Designing a minibinder against YkuI

The target is YkuI, a putative EAL-domain protein from Actinomycetes: MTNRGRADAAGILSEFPRATIVFQPIVDLHEWRVVGFEALARFEDGAPPPLHLDRAGSMGIRAELELLLIEQAIEAMHALPAELSVTFNASGATILRPELAEMLRDLPRQWGLEIYEGATTADLATVRERVTELGGTLLVDDAGAVCADENRITVLRPDVVKIDRALFWQVADDLDAKARLTALLAAARAAGASVLVEGVSDAEQVERARELGSDYAQGYHLGFPAAASQIGEVLADLHRSIGVDAPGL

The starting design is a 63-residue helical minibinder: MSKEEKMKEEFKELLKKDPELKKKFKELIEKYGIPSEDEYIDLLIDSPDYSEMVKKIYKKIMK

Predicted structure:
Amino acid sequence: MTNRGRADAAGILSEFPRATIVFQPIVDLHEWRVVGFEALARFEDGAPPPLHLDRAGSMGIRAELELLLIEQAIEAMHALPAELSVTFNASGATILRPELAEMLRDLPRQWGLEIYEGATTADLATVRERVTELGGTLLVDDAGAVCADENRITVLRPDVVKIDRALFWQVADDLDAKARLTALLAAARAAGASVLVEGVSDAEQVERARELGSDYAQGYHLGFPAAASQIGEVLADLHRSIGVDAPGL
Amino acid sequence: MSKEEKMKEEFKELLKKDPELKKKFKELIEKYGIPSEDEYIDLLIDSPDYSEMVKKIYKKIMK
Repeated sequence: MTNRGRADAAGILSEFPRATIVFQPIVDLHEWRVVGFEALARFEDGAPPPLHLDRAGSMGIRAELELLLIEQAIEAMHALPAELSVTFNASGATILRPELAEMLRDLPRQWGLEIYEGATTADLATVRERVTELGGTLLVDDAGAVCADENRITVLRPDVVKIDRALFWQVADDLDAKARLTALLAAARAAGASVLVEGVSDAEQVERARELGSDYAQGYHLGFPAAASQIGEVLADLHRSIGVDAPGL
Repeated sequence: MSKEEKMKEEFKELLKKDPELKKKFKELIEKYGIPSEDEYIDLLIDSPDYSEMVKKIYKKIMK
């Protein structure tokens, strides 16, 4: 990047609204306990993160925005129970940035990188190798594109396959969705990956996720995203209402 | 009716009852060129990291 390009990126980033980081619990369905959190950006203008990430992408600075958000998440997560993992969202291009490697190399906490499906220009095998070198967990989000998802799982060899909320919700009423989910689960099993289901919104959906053979789940029934300072209360509420265990309870 | 459809309906009702929120939606839709209020609601419901409005609606649906 030229000096002009670097200065342009910093200037353009200053035009974005500020973000804070919230953390959404990830529950182990076998042990019925919280095992980690997904770090999520919350922009002060109330716009959802995909809107600002897509804007940054159209300006050529998506990686810079993602690095900024991950840096903020690393700072904020210090207030979380240290034994619980944290996952960060990143494009393949961002995963390959040396700045990210420097942030993560000696992090004294288990961490994972969730590669967003759809818009990566990075060589996926190289992404897998980088995450392995850094010692983290690689998670892949479900994209809904049938052939792309299976190929990505084969190349990325992820540690966790995330099942998107929309797909999970659709399987009750849609045979194509059921077939698609079945294929994803088979691909995850063949790769030796664990499964995480998103969008669990009630007790019936917890049982459905268990019936599918999911290892983990997240969703509003299992805890809303909250600031790190509020996580103790979120975990206490989960334990009180549905019996989920967590450190410090 | 699916939980997604119920959440979308509750969003629309909330916007009818809360003029300040409706104004904020309109401002963001115009500022960022979102095609419609419906599309912005879909984006909010589909975004796992969006929280306070979706949290409020979720709790209302679940009682």

On one side of the target's site, Pro48, Pro49, Pro50, Leu51 and His52 offer a largely nonpolar surface. Elsewhere lie the aromatic rings of Trp169, Tyr220 and Phe224, the charges of Arg42 and Arg165, and the polar Gln24 and Ser201.

Every structure and change in binding here is computed, not measured. Mutations are made in the binder, and each mutant is compared with the parent, the best design so far.

Take S2T, K3E and I34G. Ser2 has no lasting contact, Lys3 meets the target's Trp169 and forms a salt bridge with its Asp202, and Ile34 rests on its Leu51. Is the predicted binder better, worse or equivalent? Worse, so the parent stays. The mutant cannot be placed reliably. Glu3 may repel the target's Asp202, and glycine may loosen the binder's loop.

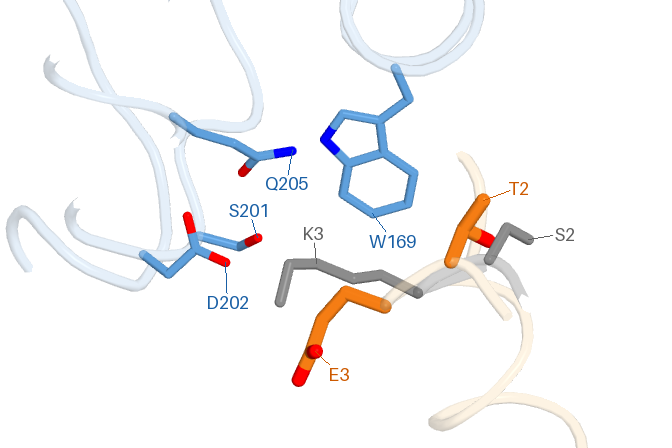
K3E and S2T on the parent's pose near target Trp169 and Asp202, with old side chains gray, new ones orange and target residues blue. Throughout, dashed lines are the polar contacts of just the one model drawn; a bond that most other predictions lack is treated as absent in the text.

How does K3M, Y32F and D49S stack up? Besides Lys3, it replaces Tyr32, which hydrogen-bonds to the target's Asp45 and lies against its Leu51, His52 and Arg55, and Asp49, which touches its Leu40 and Pro49. It is predicted to come out ahead, and becomes the parent. Met3 meets the target's Trp169 and Ser201, Phe32 covers its Ala47, Leu51 and His52, and Ser49 makes a backbone hydrogen bond to its Arg42. Nonpolar packing may compensate for the lost polar bonds, though no single mutation can take the credit.

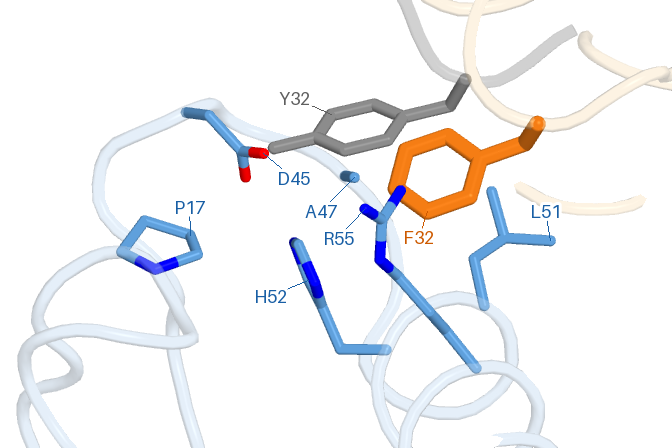
Y32F beside target Asp45, Ala47, Leu51 and His52.

Binder Tyr40 lies on the target's Pro48 and Leu51, and Lys55 on its Phe224. Do Y40S and K55F undermine what the parent does well? Yes, predicted binding suffers badly. No dependable pose emerges to explain why, but serine is probably too small to replace the ring's packing.

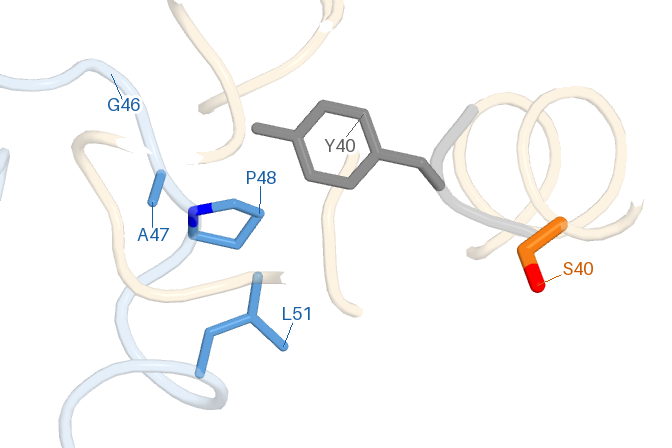
Y40S on the parent's pose near target Pro48 and Leu51.

Now evaluate F32S with Y58Q. Phe32 covers the patch around the target's Leu51, while Tyr58 hydrogen-bonds to its Ser201 backbone and nestles against its Tyr220 and Phe224. Better, worse or the same? Far worse in the prediction, with no trustworthy placement. Swapping rings for smaller polar groups plausibly weakens both sides of the interface at once.

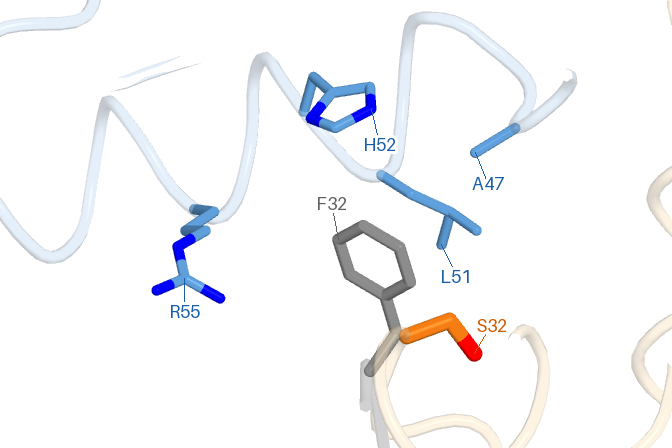
F32S on the parent's pose near target Ala47, Leu51 and His52.

Binder Glu4 touches the target's Trp169, and Lys55 its Phe224. The binder's own Pro48 meets the target's Arg165 and makes a backbone hydrogen bond to its Tyr220. Where do E4R, P48G and K55E leave us? Far ahead in predicted binding, and all are carried forward. Glu55 forms a salt bridge with the target's Arg42 while lying against its Tyr220 and Phe224. Arg4 has no steady partner and Gly48 only grazes the surface, but binder Ser49 and Tyr50 gain hydrogen bonds to the target's Gln24 and Asn89, respectively. An acid probably suits that arginine better than lysine does, and glycine may let the loop settle.

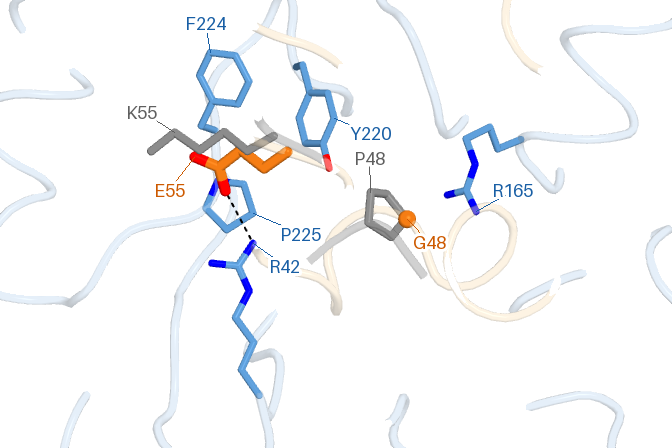
K55E and P48G with target Arg42, Arg165, Tyr220 and Phe224.

Binder Leu43 only brushes the target's Pro48 and Leu51, and Glu52 hardly reaches its Arg42. Do L43P and E52H cost the parent anything? Yes, a great deal of predicted binding, and the pose becomes uncertain. Proline lacks the backbone hydrogen a helix needs, so it may distort the third helix even at a lightly engaged position.

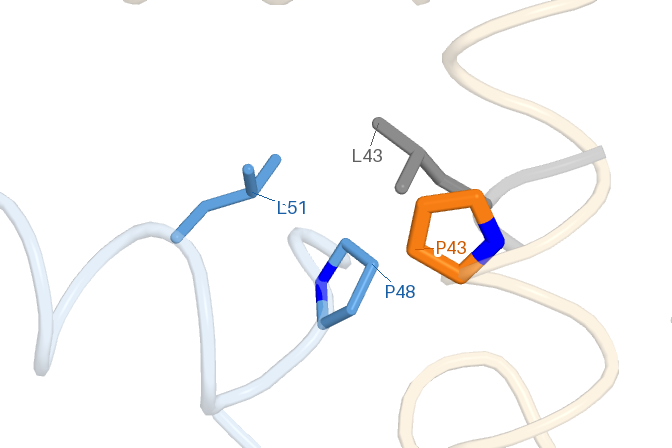
L43P near target Pro48 and Leu51.

Consider E52F, Y58L and M62Q. Glu52 and Met62 skim the target's Arg42 and Ser201, respectively, while Tyr58 holds its Ser201, Tyr220 and Phe224. Stronger, weaker or equivalent? The predicted binder is far weaker. Phe52 leans on the target's Arg42 and Gln62 bonds to its Ser201 backbone, but Leu58 keeps only its Tyr220. The new contacts apparently cannot replace tyrosine's reach.

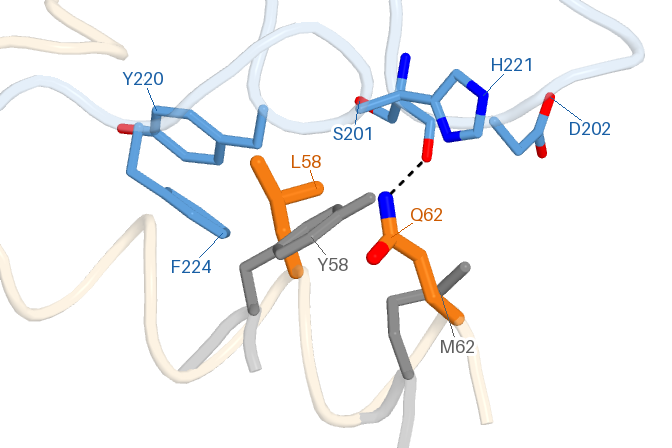
Y58L and M62Q among target Ser201, Tyr220 and Phe224.

Binder Ile34 grazes the target's Leu51, while Tyr50 sits on its Leu40 and Pro49 and hydrogen-bonds to its Asn89. How does I34Q with Y50E compare? It is predicted to fall far behind. Gln34 finds no regular partner, and Glu50 shifts to the target's Gly46. Although new contacts form elsewhere, binder Ser49 loses its hydrogen bonds and Glu55 its salt bridge. Putting a charge on a nonpolar patch may rearrange the whole loop.

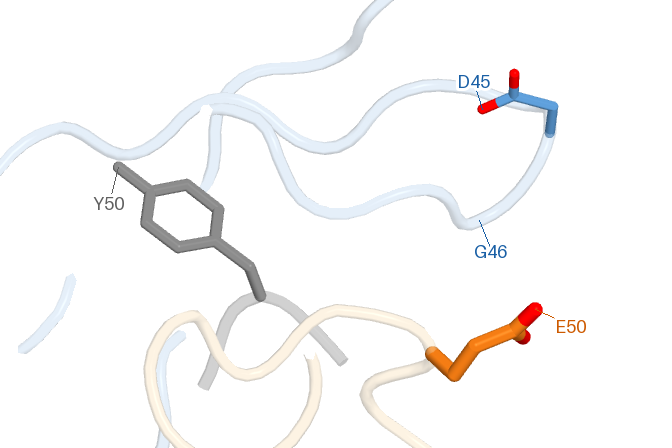
Y50E near target Asp45 and Gly46, with the parent laid onto the mutant's pose.

Binder Glu39 makes no sustained contact, and Ser47 touches the target's Pro48. Do E39D and S47L undermine the parent? No, they build on its predicted binding, and this mutant becomes the parent. Leu47 spans the target's Pro48 and Pro50, and binder Ile45 now reaches the target's Trp169. Asp39 stays out of contact, so leucine against proline rings is the likelier explanation, though it is not tested alone.

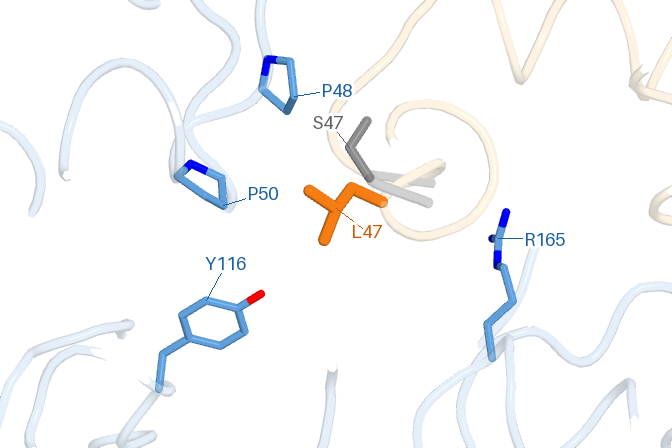
S47L beside target Pro48 and Pro50.

Weigh M3K, L47S and E55K. Met3 rests on the target's Trp169, Leu47 on its Pro48 and Pro50, and Glu55 pairs with its Arg42 beside its Phe224. Better, worse or level? Far worse, by prediction. Lys3 regains the salt bridge to the target's Asp202, but Ser47 misses its Pro50 and Lys55 cannot pair with its Arg42. Backbone hydrogen bonds also shift around the loop. Lost nonpolar cover and charge pairing probably both count.

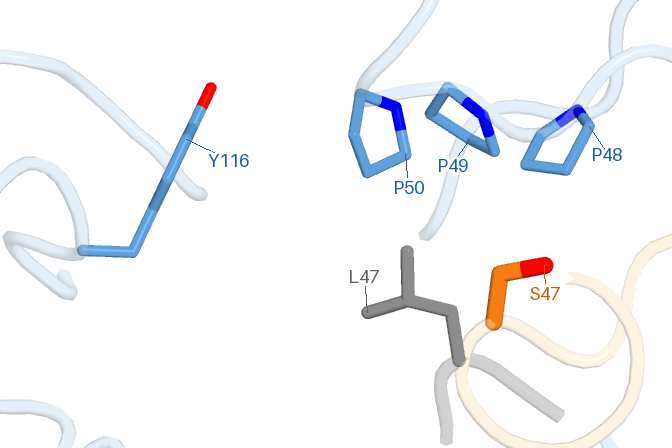
L47S beside target Pro48, Pro49 and Pro50.

Binder Met7 lies against the target's Trp169, and Tyr58 still engages its Ser201, Tyr220 and Phe224. Where does M7W with Y58L stand against the parent? Far behind in modelled binding. Trp7 keeps the same partner and Leu58 touches both target rings, but the hydrogen bond to the target's Ser201 disappears, as does binder Ile45's to its Arg165. Suspicion again falls on losing tyrosine, although the bulky tryptophan may contribute.

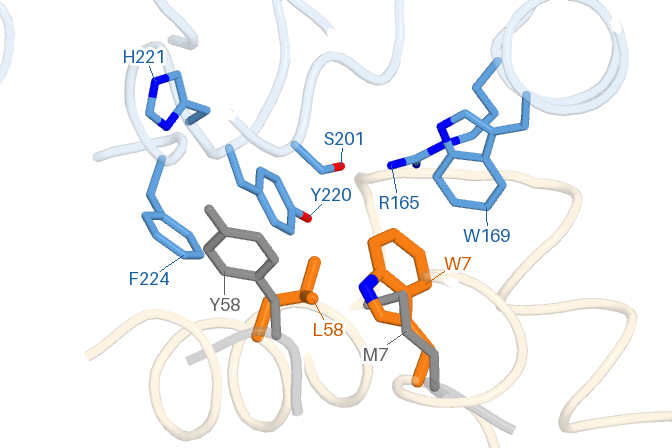
Y58L and M7W with target Trp169, Ser201, Tyr220 and Phe224.

Do M3Q, I45M and Y58D undercut the parent? Met3 and Ile45 both touch the target's Trp169, Ile45 also makes a backbone bond to its Arg165, and Tyr58 sits by its Tyr220 and Phe224. Yes, the predicted loss is large, and no convincing pose is found. A short, charged aspartate seems a poor match for aromatic rings, but the other mutations may share the blame.

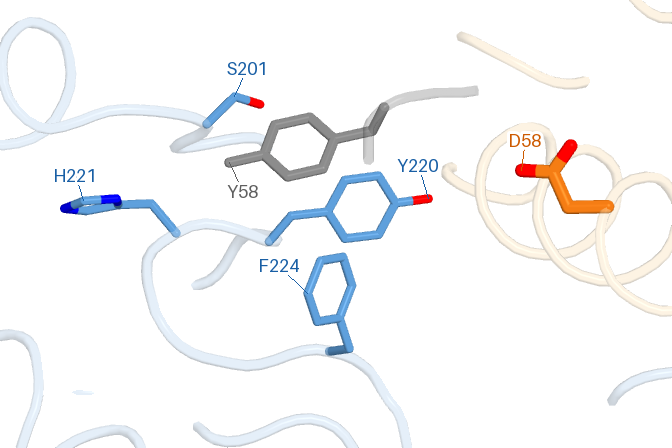
Y58D on the parent's pose near target Ser201, Tyr220 and Phe224.

Judge F32Y, D39E and S49D. Phe32 covers the target's Leu51 and His52, Asp39 has no stable contact, and Ser49 hydrogen-bonds to the target's Gln24 and Arg42. A gain, a loss or neither? A predicted loss. Tyr32 hydrogen-bonds to the target's His52, and Asp49 keeps serine's bonds while adding a salt bridge to the target's Arg165. Binder Val54, however, leaves the target's Tyr220. The contacts do not clearly explain this result; perhaps the new polar bonds fail to repay the cost of shedding water.

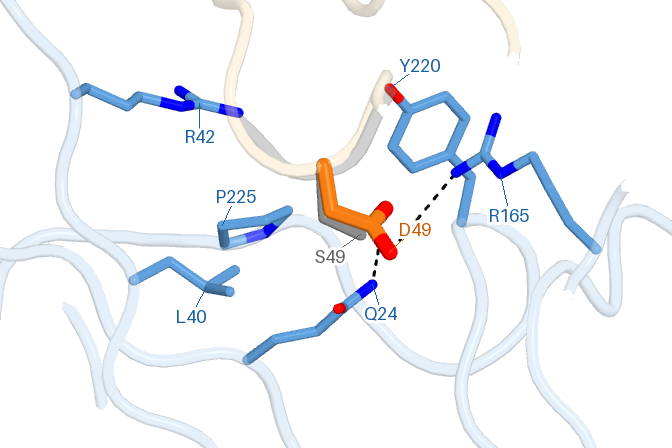
S49D among target Gln24, Arg42 and Arg165.

Binder Leu28 just brushes the target's Asp45, and Glu52 leans on its Arg42. How does L28H with E52Q measure up? It is predicted to trail the parent. His28 bonds to the target's Asp45 backbone and meets its Gly46 and Ala47. Gln52 still touches the target's Arg42, but binder Glu55 loses its salt bridge there, which may outweigh the gains.

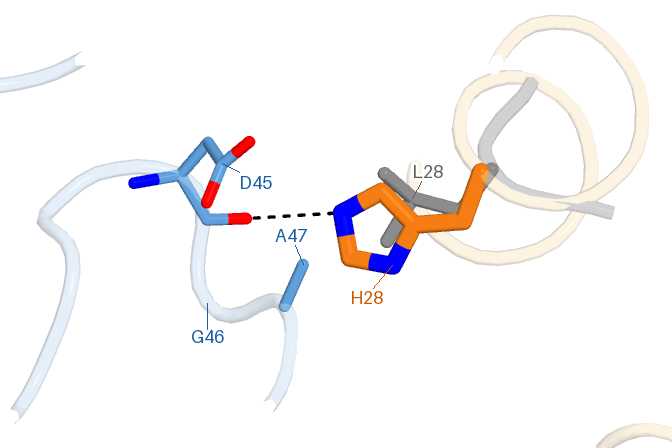
L28H beside target Asp45, Gly46 and Ala47.

Binder Leu28 grazes the target's Asp45, Leu43 rests on its Pro48 and Leu51, and Tyr50 on its Leu40 and Pro49. Do L28F, L43K and Y50F erode the parent's hold? Yes, severely, according to the prediction. Phe28 spreads over the target's Asp45 to Ala47, Phe50 keeps tyrosine's partners, and Lys43 retains only the target's Leu51. Such modest shifts hardly explain the drop, though a charge on a nonpolar surface or the missing hydroxyl could matter.

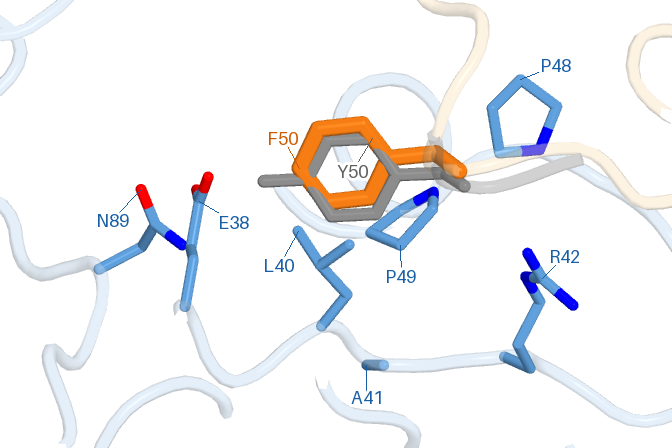
Y50F near target Leu40, Pro49 and Asn89.

The best design overall is therefore the parent established by E39D and S47L, which also carries K3M, E4R, Y32F, P48G, D49S and K55E. It is predicted to bind far better than the start, with a confidently modelled interface.

Its sequence is: MSMREKMKEEFKELLKKDPELKKKFKELIEKFGIPSEDDYIDLLIDLGSYSEMVEKIYKKIMK

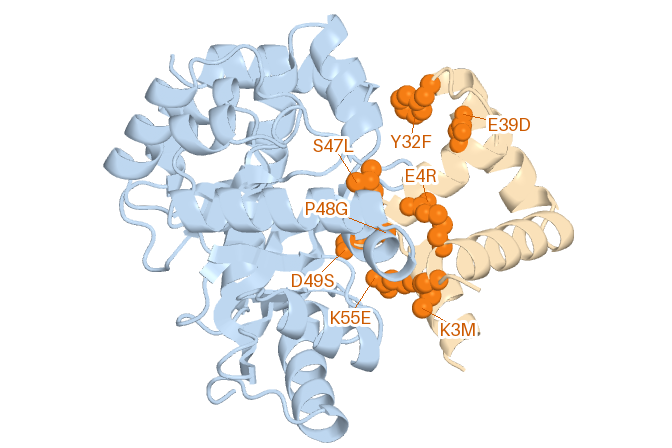
The final complex, with the target pale blue, the binder pale orange and side chains that differ from the start as orange spheres.

So what does this target want? Because mutations come in groups, each preference is an inference. The predictions favor nonpolar cover from the target's Pro48 to His52, supplied by binder Phe32, Leu43, Leu44 and Leu47, and around its Trp169, supplied by Met3, Met7 and Ile45. They favor small binder residues, Gly48 and Ser49, making the loop's hydrogen bonds, followed by Tyr50 on the target's Leu40 and Pro49. In the last helix, they favor an acid at 55 facing the target's Arg42, and tyrosine at 58, which both meets its Tyr220 and Phe224 and bonds to its Ser201 backbone.

They disfavor shrinking the binder's aromatic residues, putting charges on nonpolar patches and placing proline in the third helix. Nor do they reliably reward an extra hydrogen bond or salt bridge when established contacts are lost along the way.